Scientist: One leucine on our target, ribonuclease VapC from Micrococcales, sits where the nanobody's CDR loops converge.

The target sequence: MDYPVILLDTNVLIAPPAVWPAGAVLGSSIISLAELQHGIRSSASEEIRRNRVHRLAVWRELMDWILFDEHAAESYGELAARVKRLRPQHARSKDIMIAAQAHSLGIPLMTRNARDFEWVEDVVEILEAGD

The starting nanobody: QVQLQESGGGLVQAGGSLRLSCAVSGSTFNILRMGWYRQAPGKQREFVASIRRNGGTKYRDSVKGRFTISRDNAKNTVYLQMNSLKPEDTAVYYCNAYALQRGGRSGTTDYWGQGTQVTVSS

Predicted complex (target, then binder):
């Protein structure tokens, strides 16, 4: 009996679902941590910034932040080349890096916008977060 | 924590076969990738093979077609089947696990076994 291990996209961390897959082990990307830190420093008001700081502090107590290692870098090269061929104007580099981490580990990626990852659905299992 | 114990090494003639085993104990549900590395005397440790959580595999080019990594989840064991062995394959072989590490720290760590000697004679 294998427990699922699921990599969370940044938009899932920002707006988590009410219900998680049963028994799932949740991981998140060091790339998502970078995005959340940028969001704090780019906040439109002090109230927004304070809420984002508090939310990140909660996530740091709960989450393991998967580093971008050499295996992820190798997957990135493969996936980035695929994006160049298929969707040259659309995919963001951070999305490709997060997908590369999931690919290198053989785990699903959960996101609130599966369209952002349709270019890798054949090699990375994409799970859409519910409400 | 994860503990790894290798077995199955030994002396074998060139062209022979060995199967290495890596028994995995502790908290196995957080393991993301298992692998084998090797180190010959006077050389740096080098990658041999890995198996991802979904079962996908990767091999060093010099062992492709001769070595097969596999996993038995019921036994918590990872195997390296080594066929058509060459003297150049002589090394200490190490099992590796790459895992999530809980506790509010940055996210992942490597665990290593103590190694098993493989010696391939001509």
């Amino acid at each position: 009996m294998d427990y699922p291990v699921i990599l969370l996209d940044t938009n899932v961390l920002i707006a988590p679902p009410a219900v998680w897959p049963a028994g799932a082990v949740l991981g998140s990307s060091i790339i998502s941590l970078a995005e959340l830190q940028h969001g704090i420093r780019s906040s439109a008001s002090e109230e927004i910034r304070r809420n984002r700081v508090h939310r990140l502090a909660v996530w740091r107590e709960l989450m393991d932040w998967i580093l971008f290692d050499e295996h992820a870098a190798e997957s990135y090269g493969e996936l980035a080349a695929r994006v160049k061929r298929l969707r040259p104007q659309h995919a963001r580099s951070k999305d490709i890096m997060i997908a590369a981490q999931a690919h290198s580990l053989g785990i699903p990626l959960m996101t609130r916008n599966a369209r952002d990852f349709e270019w890798v659905e054949d090699v990375v299992e994409i799970l859409e977060a519910g409400d | 924590q994860v503990q790894l114990q290798e077995s199955g090494g030994g002396l074998v003639q060139a062209g022979g076969s060995l199967r290495l085993s890596c028994a995995v104990s502790g908290s196995t549900f957080n393991i993301l990738r298992m692998g084998w590395y090797r180190q010959a005397p006077g050389k740096q440790r080098e990658f041999v093979a890995s198996i991802r959580r979904n079962g996908g595999t990767k091999y060093r080019d010099s062992v492709k077609g001769r070595f097969t990594i596999s996993r038995d989840n019921a036994k918590n064991t990872v195997y390296l089947q080594m066929n058509s062995l060459k003297p150049e394959d002589t090394a200490v072989y190490y099992c590796n696990a790459y895992a999530l590490q809980r506790g509010g720290r940055s996210g992942t760590t490597d665990y290593w076994g103590q190694g098993t000697q493989v010696t391939v004679s001509s």

Colleague: That is target L105, numbering sequentially along each chain rather than by an antibody scheme. All structures and outcomes here are computed predictions about the interface, not measurements.

Scientist: What happens with the binder swaps R52N in CDR2 and S106G in CDR3?

Colleague: The variant ranks far worse than the start, our baseline. Binder R52 hydrogen-bonds to the backbone of target H103 and rests against S104 and L105, while binder S106 only grazes target W65 and L67. No reliable pose emerges afterward, so neither swap can be singled out.

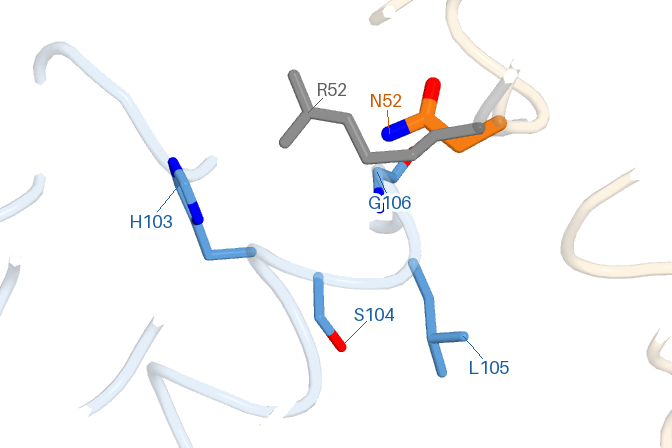
R52N overlaid on the earlier pose near target H103 to G106, with the old side chain gray, the new one orange and target residues blue. Only one of the repeated predictions is pictured each time, with dashes for its possible hydrogen bonds; the text follows the consensus of the predictions, so the two can differ.

Scientist: And R52K with R53N, both in CDR2?

Colleague: Far worse in rank, with no dependable pose. Binder R53 lies against target V5 and I107 and hydrogen-bonds to the backbones of Y3 and L105. Asparagine may be too short to span that patch, and lysine at 52 keeps arginine's charge without its bonding geometry.

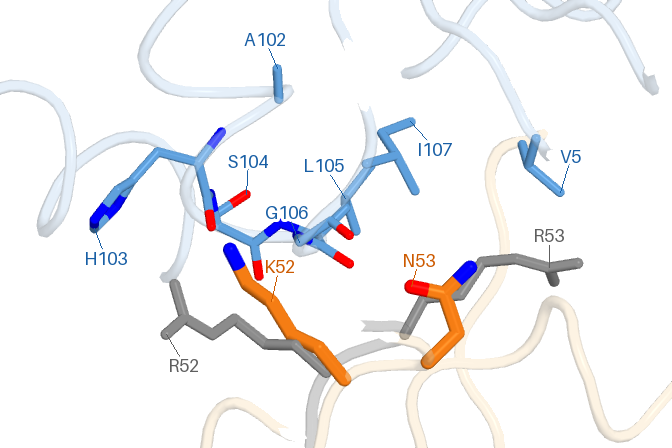
R52K and R53N overlaid on the earlier pose near target V5, H103, L105 and I107.

Scientist: What about L32Q in CDR1 with R102E in CDR3?

Colleague: That ranks much worse. Binder L32 nestles against target V5 and L105, whereas binder R102 brushes target V25 and D64. The new placement is uncertain, but polar glutamine probably suits the hydrophobic patch poorly, and glutamate could repel D64.

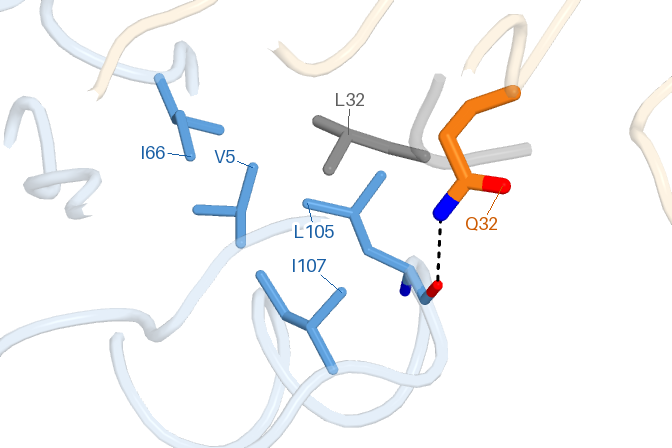
L32Q beside target V5, I66 and L105.

Scientist: R33H in CDR1 and G107Y in CDR3?

Colleague: This pair also ranks far worse. Binder R33 forms a salt bridge with target D69 and leans on H71, while binder G107 skims target D64 and W65. No clear pose results, though a shorter, mostly neutral histidine would presumably lose the bridge.

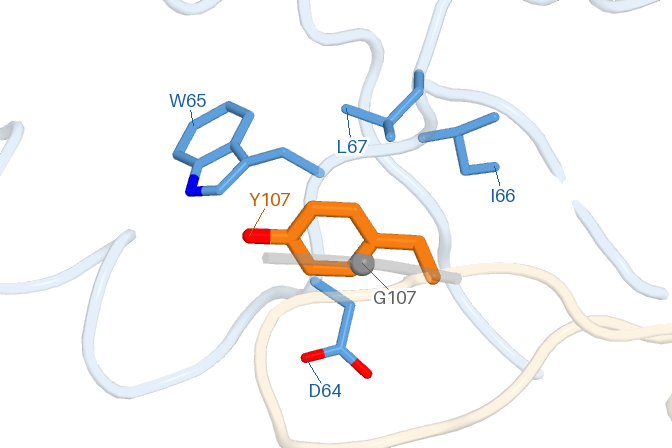
G107Y beside target D64 to L67.

Scientist: How do F29V in CDR1 and Y98W in CDR3 fare?

Colleague: They rank worse. Binder F29 covers target Y3 and V25, and binder Y98 meets target L105. Valine offers less surface and tryptophan needs more room, but without a trustworthy pose either explanation is tentative.

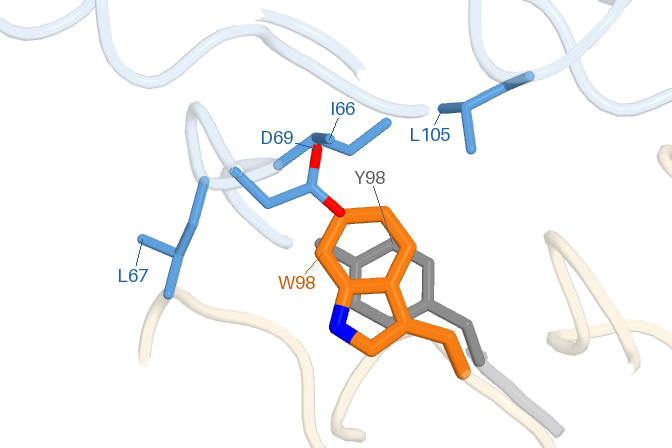
Y98W near target I66, L67 and L105.

Scientist: Suppose we combine L32Y and Y98A.

Colleague: The ranking is much worse, and the binder has no settled placement. Both original side chains touch target L105. Tyrosine may crowd position 32, while alanine may leave a gap at 98.

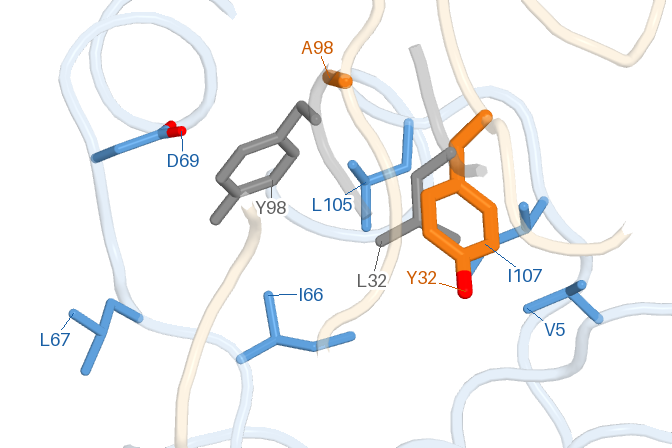
L32Y and Y98A near target V5, I66 and L105.

Scientist: What do R105G and G107N do in CDR3?

Colleague: They rank better and enter the baseline. Binder R105 has no lasting contact, but its glycine replacement makes a backbone-to-backbone hydrogen bond with target R60. Binder N107 rests on target L67, where glycine only skimmed the surface nearby. Elsewhere, binder L32 reaches target I66, binder R33 reaches target L105, and binder Y98 bonds to target L67's backbone. The loop may settle more closely, though the credit cannot be divided.

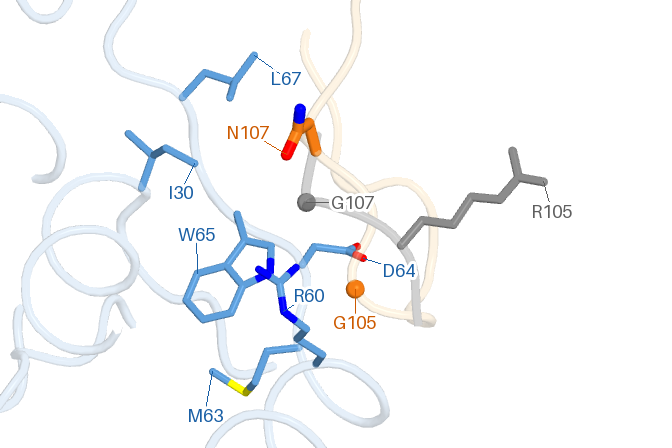
R105G and G107N near target R60, W65 and L67, with the old binder overlaid on the new pose.

Scientist: From there, Y98S and S106L?

Colleague: Far worse than the new baseline, without a convincing pose. Serine probably cannot replace Y98's reach to target L67 and L105. Binder S106 now bonds through its backbone to target D64 and W65, a close approach that leucine might obstruct.

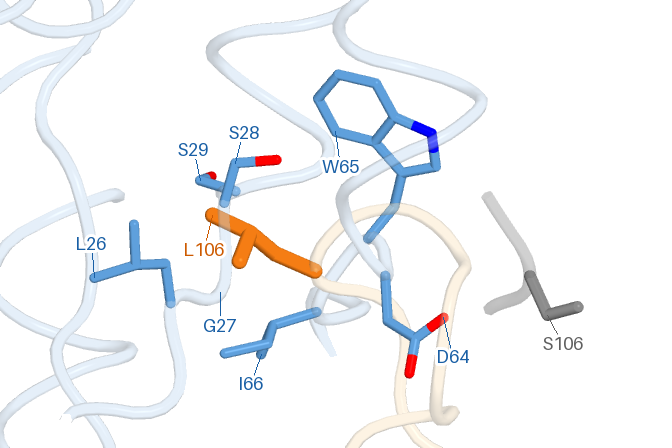
S106L overlaid on the earlier pose near target D64, W65 and I66.

Scientist: And Y98K with L100N, also in CDR3?

Colleague: That variant ranks much worse too. In the baseline, binder Y98 lies on target L105 and binder L100 on target D64. The new contacts are unresolved, but bringing charged and polar groups into these packing positions is plausibly costly.

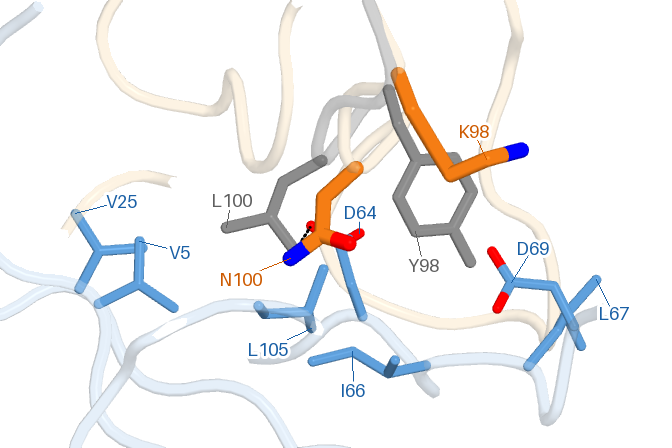
Y98K and L100N near target D64, I66 and L105.

Scientist: What about Y98F with Q101N?

Colleague: It ranks better, so both swaps are kept. Without the hydroxyl, binder F98 loses the bond to target L67, but it sits against I66 as well as L105. Binder 101 keeps its backbone bond to target D64. I infer that the ring matters more than the hydroxyl, although Q101N may contribute.

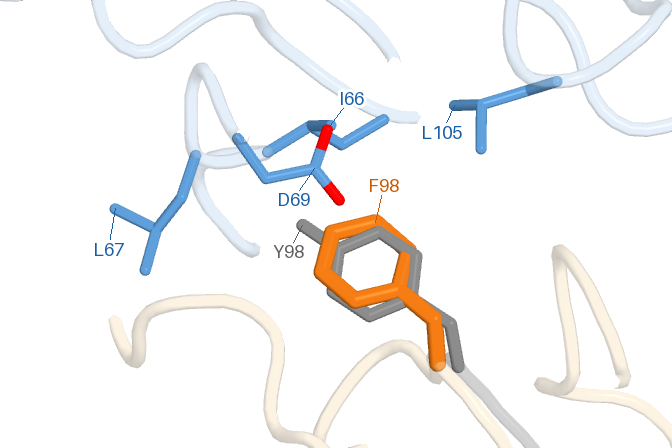
Y98F beside target I66, L67 and L105.

Scientist: In CDR2, S50H and N54A?

Colleague: Together they rank far worse. Binder S50 just reaches target H71, and binder N54 rests on target G106. With no reliable new pose, these modest contacts don't explain so large a drop.

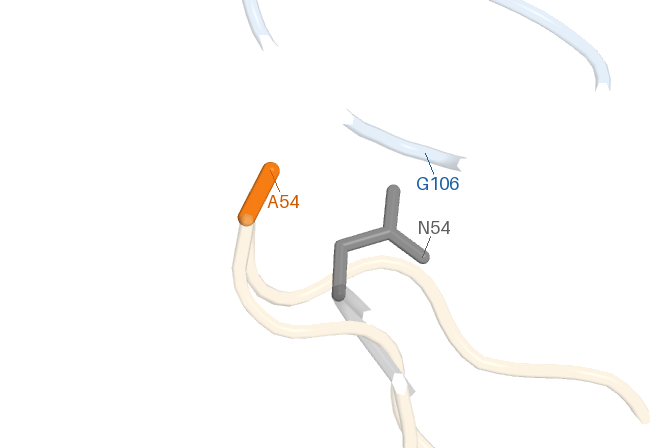
N54A beside target G106.

Scientist: How about L32Y paired with R53V?

Colleague: That ranks worse, and the binder sits differently. Where binder L32 fits against target V5, I66 and L105, tyrosine merely grazes V5 and V25. Binder V53 gives up arginine's partners, instead touching target D64 and L67 and bonding to D64 through its backbone. The original pair probably helps set the orientation.

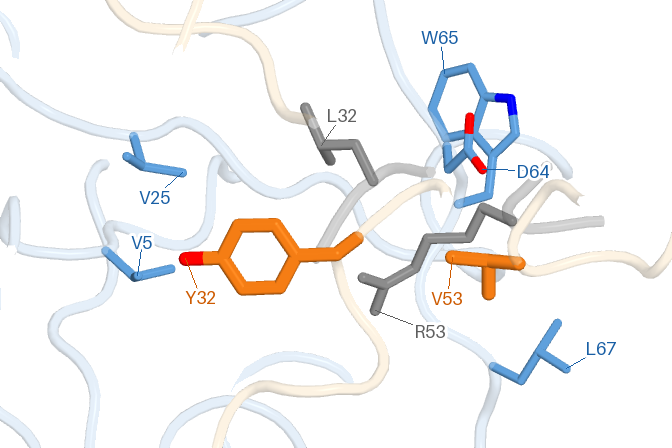
L32Y and R53V near target V5, V25, D64 and L67, with the old binder overlaid on the new pose.

Scientist: N54H and R102K?

Colleague: Much worse in rank, with no dependable placement. In the baseline, binder N54 touches target G106, and binder R102's backbone bonds to target D64. Lysine could keep a backbone bond, which casts suspicion on histidine, but neither swap is isolated.

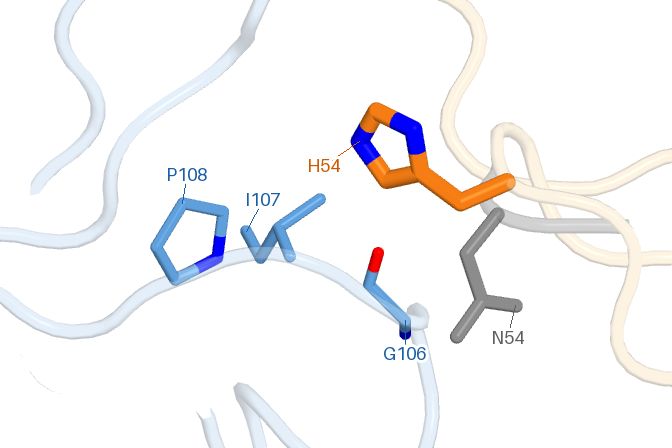
N54H overlaid on the earlier pose near target G106, I107 and P108.

Scientist: What do R52N and S106G do on the current baseline?

Colleague: Here they rank better and are carried forward. Binder N52 bonds to the backbone of target S104 instead of H103 and still touches L105. Binder G106 keeps serine's backbone bond with target W65 and adds one to D64. The same pair ranks far worse on the starting design, so the intervening CDR3 swaps matter, perhaps by seating that loop where glycine becomes useful.

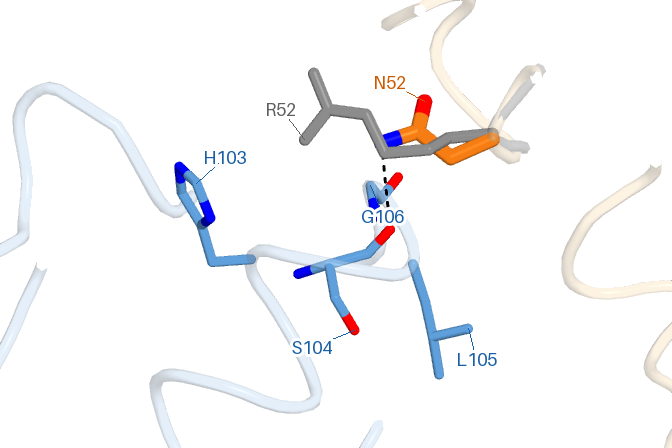
R52N beside target H103, S104 and L105.

Scientist: And F29S with N107I?

Colleague: This variant ranks better and becomes the baseline. Binder S29 retains contact with target Y3 but loses V25. Binder I107 lies on target L67, as asparagine did. A hydrophobic partner probably suits that leucine better, though the contacts alone don't show which swap helps.

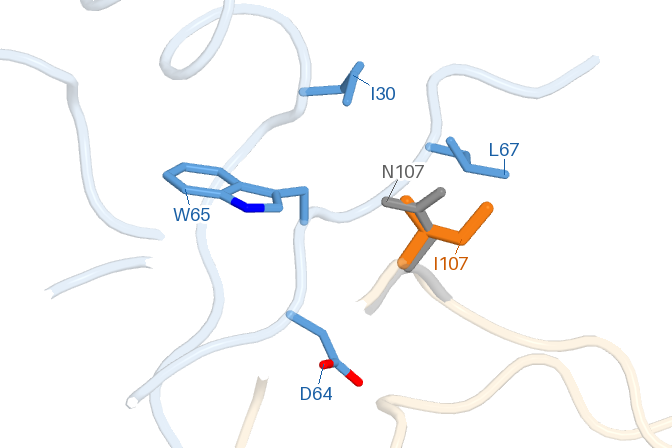
N107I near target I30, W65 and L67.

Scientist: What about N52R and K58D in CDR2?

Colleague: They rank about level, so the baseline stays. Binder D58 loses lysine's salt bridge to target E74. Meanwhile, binder R52 bonds to target H103's backbone and spreads across S104, L105 and G106. Binder R33 gains contact with target L105, and binder N54 a backbone bond with target G106. Gains and loss may cancel.

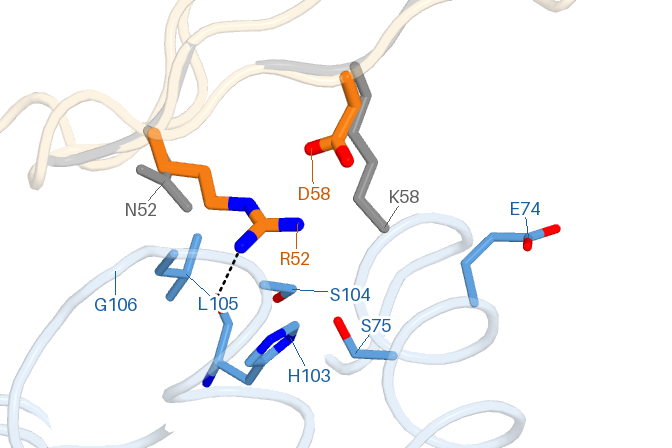
N52R and K58D near target E74 and H103 to G106.

Scientist: And L32F with G105R?

Colleague: Those rank far worse, leaving no credible pose. Phenylalanine may be too bulky for leucine's place among target V5, I66 and L105. Arginine may also disfavor the loop shape that lets binder G105 bond to target R60.

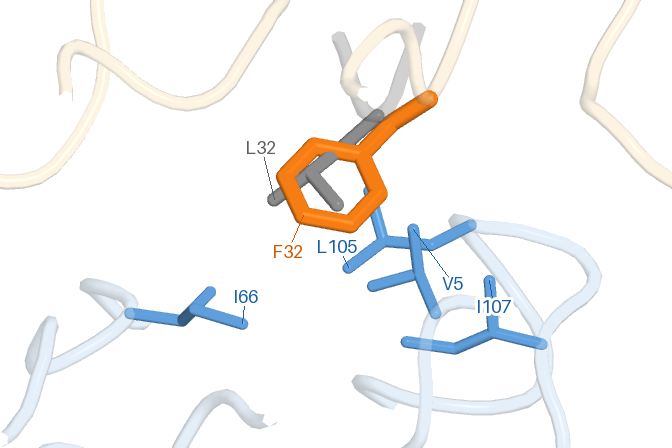
L32F among target V5, I66 and L105.

Scientist: Which design ranks best overall?

Colleague: The one carrying F29S, R52N, Y98F, Q101N, R105G, S106G and G107I. It ranks far better than the start, with a confidently predicted interface.

Its sequence: QVQLQESGGGLVQAGGSLRLSCAVSGSTSNILRMGWYRQAPGKQREFVASINRNGGTKYRDSVKGRFTISRDNAKNTVYLQMNSLKPEDTAVYYCNAFALNRGGGGITTDYWGQGTQVTVSS

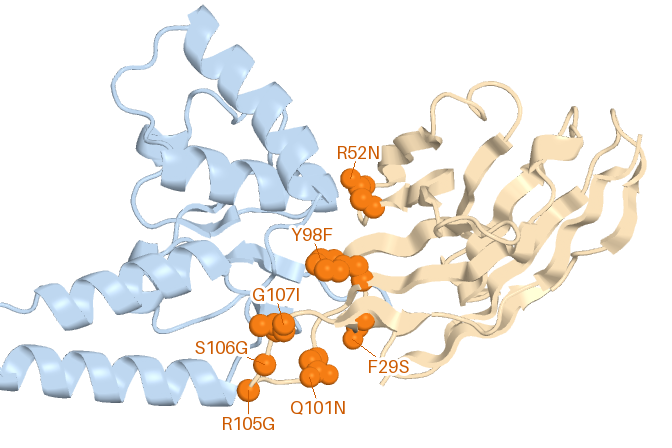
The final complex, with the target pale blue, the binder pale orange and side chains that differ from the start as orange spheres.

Scientist: So what does this target want from a binder?

Colleague: The predictions favor well-fitted hydrophobic side chains: binder L32, F98 and L100 over the patch formed by target V5, I66 and L105, and binder I107 on target L67. They also favor CDR3 backbone bonds to target R60, D64 and W65, with glycine at binder 105 and, once the loop is remodeled, at 106.

Around that core, they favor keeping binder R33 against target D69, the long binder R53 across target Y3, V5 and I107, and binder N54 beside target G106. Binder 29 can be small, and 52 accepts asparagine or arginine depending on context. Binder K58's salt bridge appears dispensable when R52 returns.

They disfavor variants with polar or aromatic residues at 32, or small, charged or oversized ones at 98. Since the swaps all come in pairs, each single-position preference remains an inference.